Side-chain substitutions in a helical minibinder against an acyltransferase

The starting design is a 66-residue minibinder that lays two helices across a largely hydrophobic surface of an acyltransferase from Alphaproteobacteria. All structures and binding effects described here are computed rather than measured, and may be mistaken.

Target sequence: MSERKKSAWTGIARVLTPSFVVSLYYFLKFKAKISPKAEVEMSPKLHLGNDCHVGSFAKIKATDGVLKIGNRGRIAVGAFIDGGKGTTIGDNFIAGPHVHIVAANYSYSKKGVHLEDMDVISKGITIGDHVWLGAGVTVTDGAEIGDNTIVVANSLVTRKFPADVVLQGNPAKIIARR

Starting design: GKEEKIKLLKMAIAIVEKREKMAIKKIKEESDDEGEIKERVELVEEVTKPPLQPLEELLKEVKEEN

The binder's first helix runs along target residues V15 to L28, while its second reaches from target W9 and I12, past M42, to Y25 and K29. Each candidate is made from the running best, initially this design, and compared with it.

The first candidate combines V16R and L55D. Binder V16 grazes target L16, T17 and V21, while binder L55 packs against target V21, Y25 and M42. The predicted binding outcome is a large loss. No reliable pose emerges. Burying a charge among hydrophobic side chains is probably costly, although either substitution could be responsible.

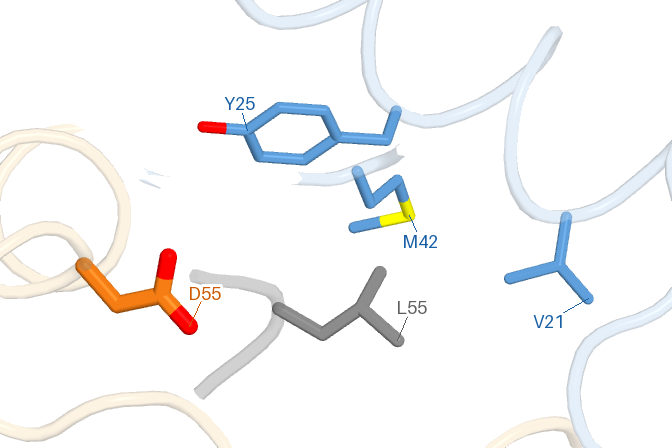
L55D, laid onto the earlier design's pose, beside target V21, Y25 and M42, with the old side chain gray, the new one orange and target residues blue. These views use one predicted model apiece and draw its polar contacts as dashes; the text follows the consensus of the predictions, so the two can differ.

E61Y replaces a second-helix glutamate that forms a salt bridge with target K29. Predicted affinity is compromised. The tyrosine finds no stable contact, which suggests that the charge pair is useful here.

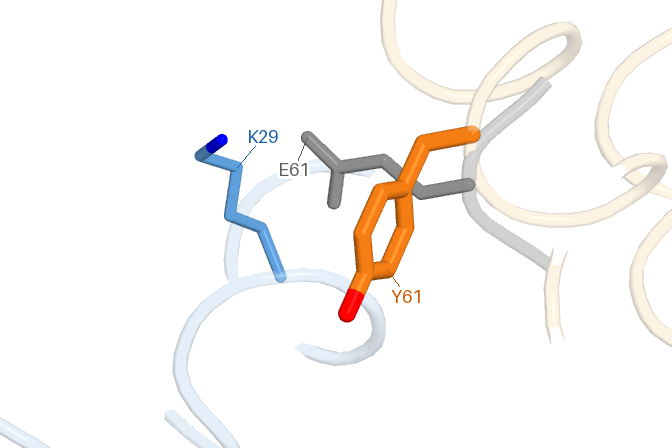
E61Y with target K29.

L55F puts an aromatic ring in place of the leucine lying against target V21, Y25 and M42. Modelled binding is lower. The ring keeps all three partners and binder I15 gains target V21, but binder K5 loses target L28 and binder A12 loses target V21. The rigid bulk may disturb the seating of the first helix.

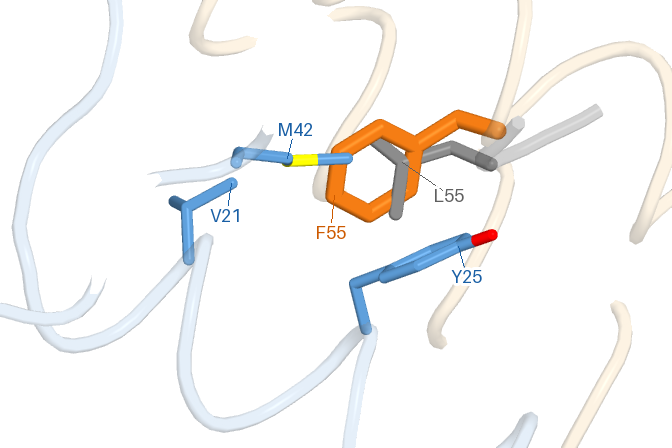
L55F with target V21, Y25 and M42.

L8I and L9I together alter first-helix leucines that rest on target L24 and L28, respectively. Against the running best, the computed outcome is a loss. Both isoleucines retain those partners, so the contacts do not explain it. Branching close to the backbone may suit one of these helical positions poorly.

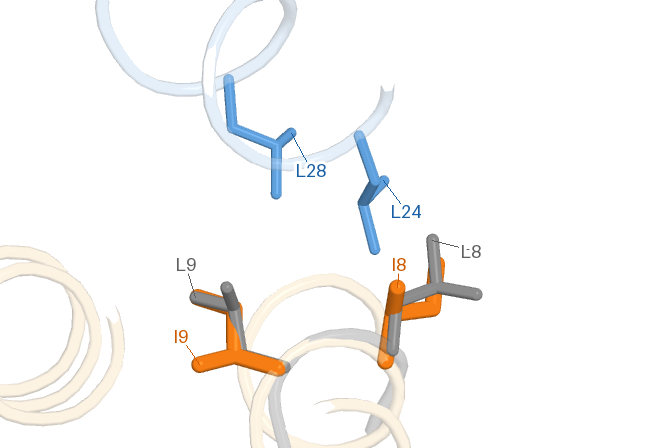
L8I and L9I with target L24 and L28.

L8M changes only the leucine touching target L24. Expected affinity is essentially unaltered. Methionine reaches the same residue, apparently as an equivalent hydrophobic partner, and the starting design remains the running best.

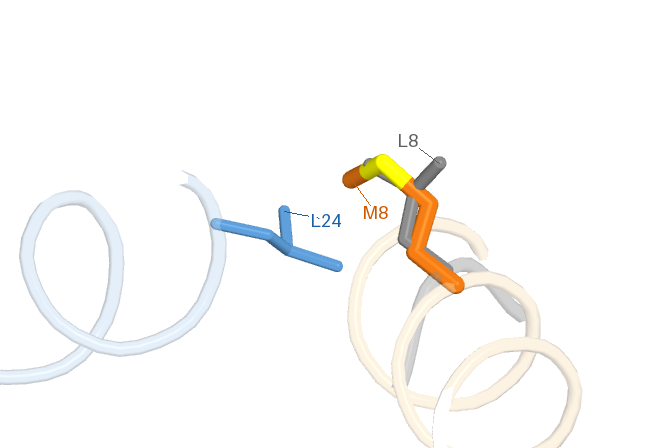
L8M with target L24.

P50T replaces a second-helix proline that only brushes target M42 and P44. Predicted binding is much higher, and this candidate becomes the running best. Threonine makes only light contact with target W9 and M42, so direct packing hardly accounts for the gain. Proline lacks a backbone amide hydrogen, and its removal may let the helix settle more favorably.

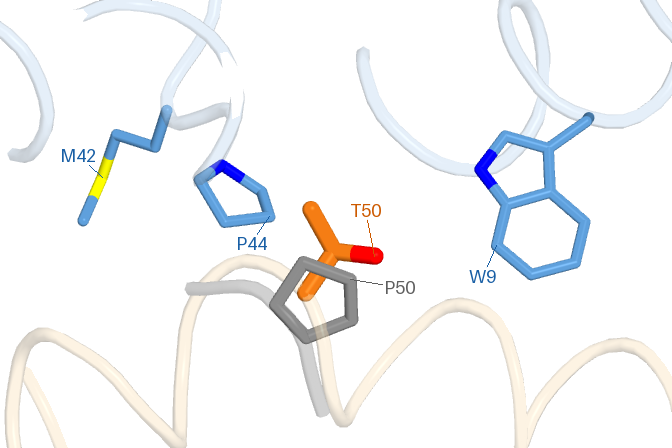
P50T with target W9, M42 and P44.

P51H changes the neighboring proline, which now packs on target T17. The modelled outcome is a gain, and the substitution is kept. Histidine packs against target A13, T17 and M42 and hydrogen-bonds to T17, while binder V16, L43 and V44 pick up target T17, A8 and I12, respectively. A ring that both fills space and pairs with a hydroxyl seems suited to this partly polar site.

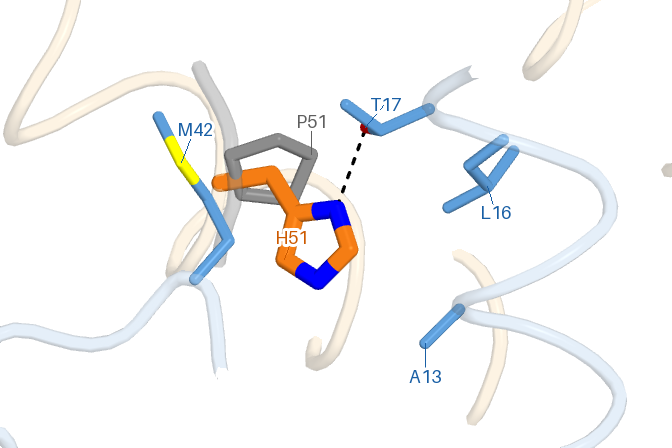
P51H with target A13, L16, T17 and M42.

The next candidate pairs L9F with R19Y. Binder L9 touches target L28, and binder R19 lies over target L16 and P18 while hydrogen-bonding to the backbone of target V15. Predicted affinity is severely compromised. The binder has no dependable pose, perhaps because of the added aromatic bulk or the loss of the arginine's bond; the two substitutions cannot be separated.

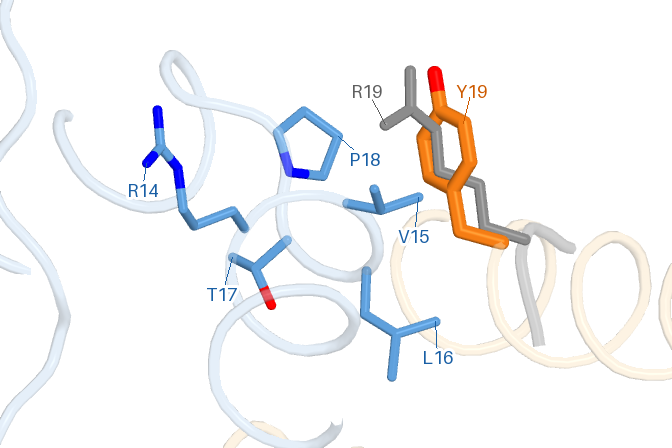
R19Y with target R14, V15, L16, T17 and P18.

T48A and P54M come together on the second helix, where T48 skims target L16 and P54 packs on target Y25 and M42. Computed binding is higher, and both are carried forward. Alanine remains peripheral, while methionine keeps the proline's partners and extends to target S43 and P44. Binder H51 gives up packing on target T17 but adds a hydrogen bond to the backbone of target M42, amid other small shifts. Methionine's reach is a plausible cause, though neither substitution is tested alone.

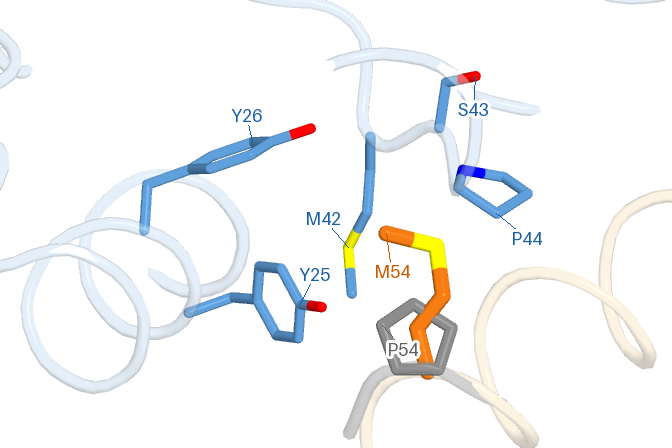
P54M with target Y25, Y26, M42, S43 and P44.

A48P is then combined with E61Y, replacing the alanine near target L16 and the glutamate paired with target K29. The predicted outcome is a loss. Proline packs on target L16, but the salt bridge disappears, and although new contacts form elsewhere, binder L43 and V44 both lose target I12. Since E61Y was already unfavorable alone, the proline's share is uncertain.

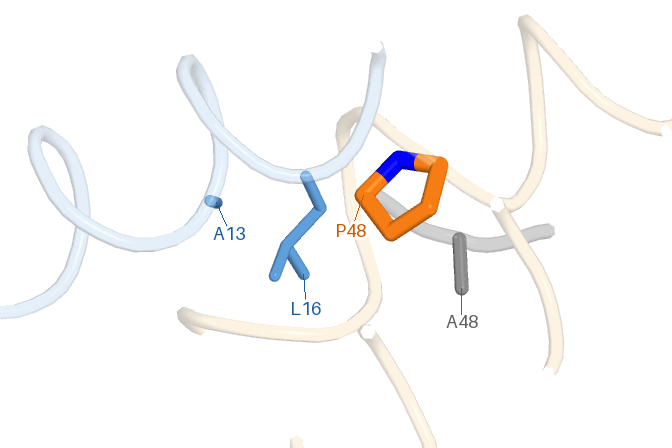
A48P with target A13 and L16.

L8I now appears alone, changing the leucine on target L24. Modelled affinity is about the same, and the running best stands. Isoleucine keeps the contact. This points to L9I as the likelier cause of the earlier paired loss, although the surrounding design has since changed.

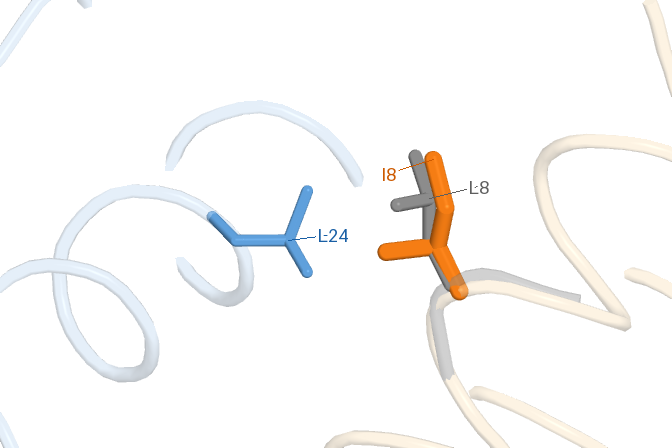
L8I with target L24.

L43S shortens a second-helix leucine that packs on target A8, W9 and I12. Predicted binding is steady, and leucine is retained. Serine only grazes target I12, so the leucine's packing seems dispensable, perhaps because neighboring binder residues cover much of the same surface.

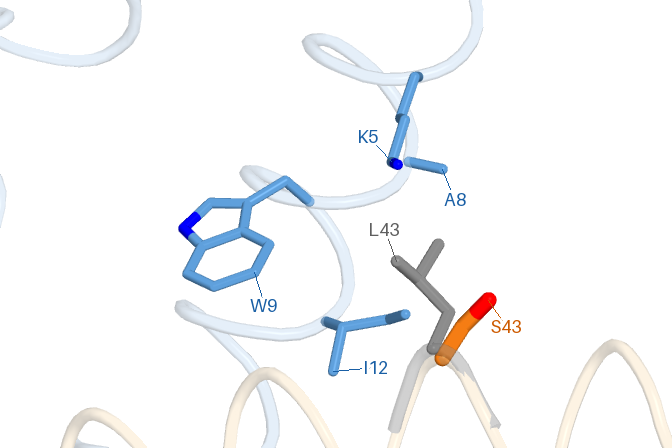
L43S with target K5, A8, W9 and I12.

V44I enlarges a valine touching target I12 and L16. The computed outcome is a wash, leaving the running best in place. Isoleucine meets the same two residues, and its extra carbon apparently adds little.

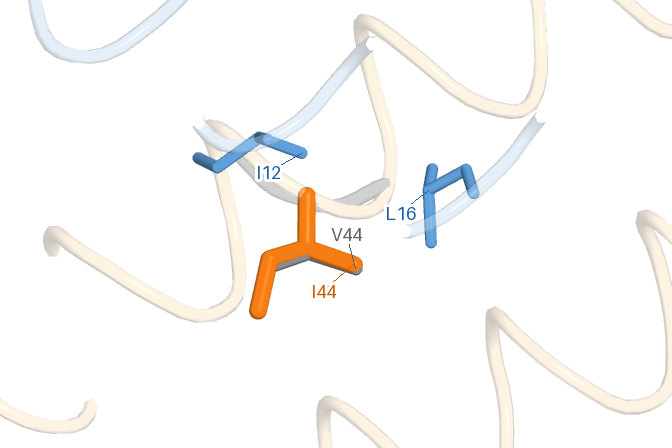
V44I with target I12 and L16.

I15T is paired with H51F. Binder I15 packs on target P18 and F20; binder H51 packs on target A13 and M42 and hydrogen-bonds to target T17 and the M42 backbone. Expected affinity is compromised. Threonine keeps its partners and phenylalanine packs on target A13, T17 and M42, but both hydrogen bonds are gone. Their loss may be the reason, as may the smaller, more polar residue at position 15.

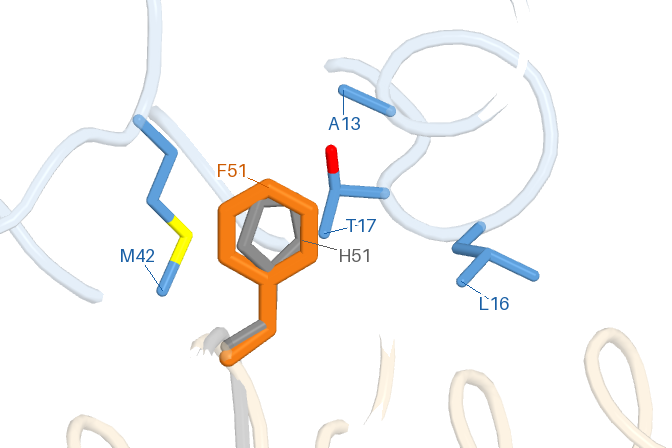
H51F with target A13, L16, T17 and M42.

R19V replaces the arginine that covers target L16 and P18 and bonds to the backbone of target V15. Predicted binding is lower. Valine packs on target V15 and L16 but neither reaches P18 nor offers a side-chain hydrogen bond. With the earlier R19Y pair, this suggests that the site favors a long, flexible donor.

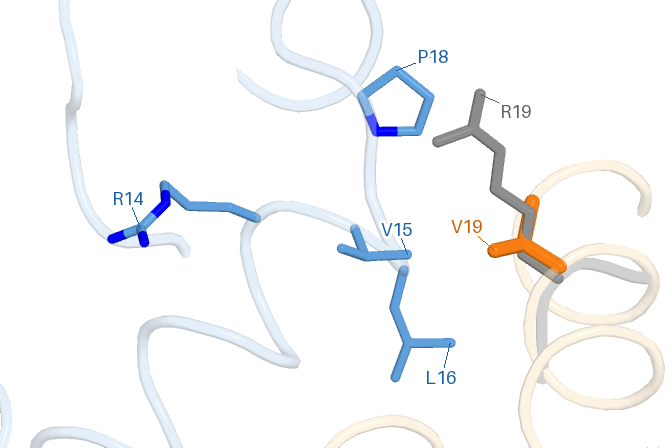
R19V with target R14, V15, L16 and P18.

L55M revisits the leucine against target V21, Y25 and M42. The modelled outcome is no real change, so leucine stays. Methionine holds target Y25 and M42, and binder I15 takes up target V21 as positions 55 and 12 release it. A flexible hydrophobic chain seems easier to accommodate here than a ring or a charge.

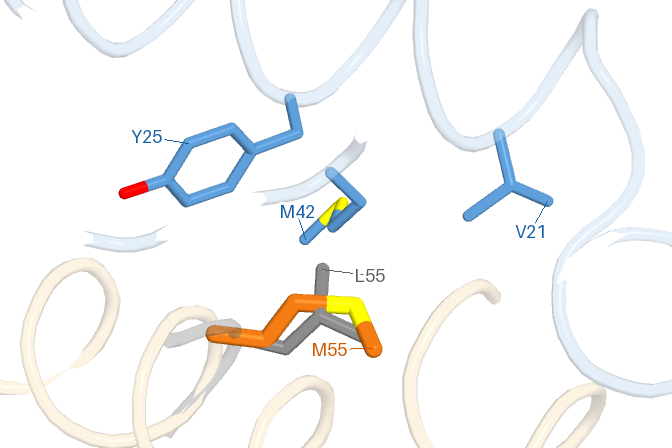
L55M with target V21, Y25 and M42.

A23E and E46Q alter a first-helix alanine that just reaches target L16 and a second-helix glutamate lying on target W9. Predicted affinity is essentially unaltered, and neither is adopted. The new glutamate only brushes target V15 and L16, and glutamine keeps the packing on W9, suggesting that charge matters little at these edges.

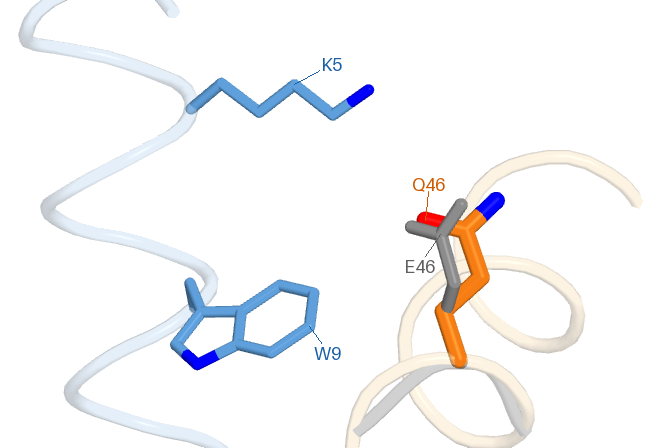
E46Q with target K5 and W9.

The best design overall carries T48A, P50T, P51H and P54M. Its modelled interface is confident, and its predicted binding is far better than that of the starting design.

Final design: GKEEKIKLLKMAIAIVEKREKMAIKKIKEESDDEGEIKERVELVEEVAKTHLQMLEELLKEVKEEN

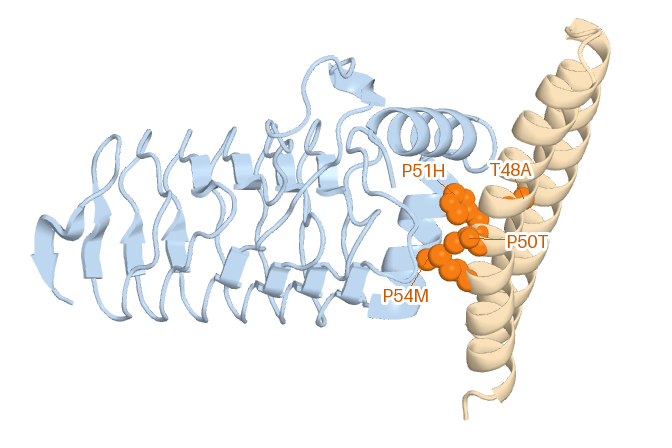
The whole final complex, with the target pale blue, the binder pale orange and side chains that differ from the start as orange spheres.

Against this target, the predictions favor hydrophobic packing secured by a few polar contacts. On the binder's second helix, they favor threonine over proline at position 50, histidine at 51 to bond with target T17 and the M42 backbone, and methionine at 54, tested only with alanine at 48, to span target Y25 and M42 to P44. Position 55 suits leucine or methionine, and position 61 a glutamate facing target K29. On the first helix, they favor arginine at 19 for the target V15 backbone and, less certainly, leucine at 9 and isoleucine at 15 for target L28 and F20. Binder positions 8, 23, 43, 44 and 46 tolerate the changes tried. The predictions argue against an aromatic ring at 55 and against giving up the polar contacts at 19, 61 and probably 51. They also caution, from paired substitutions alone, against charge at 16 or 55 and a bulky ring at 9.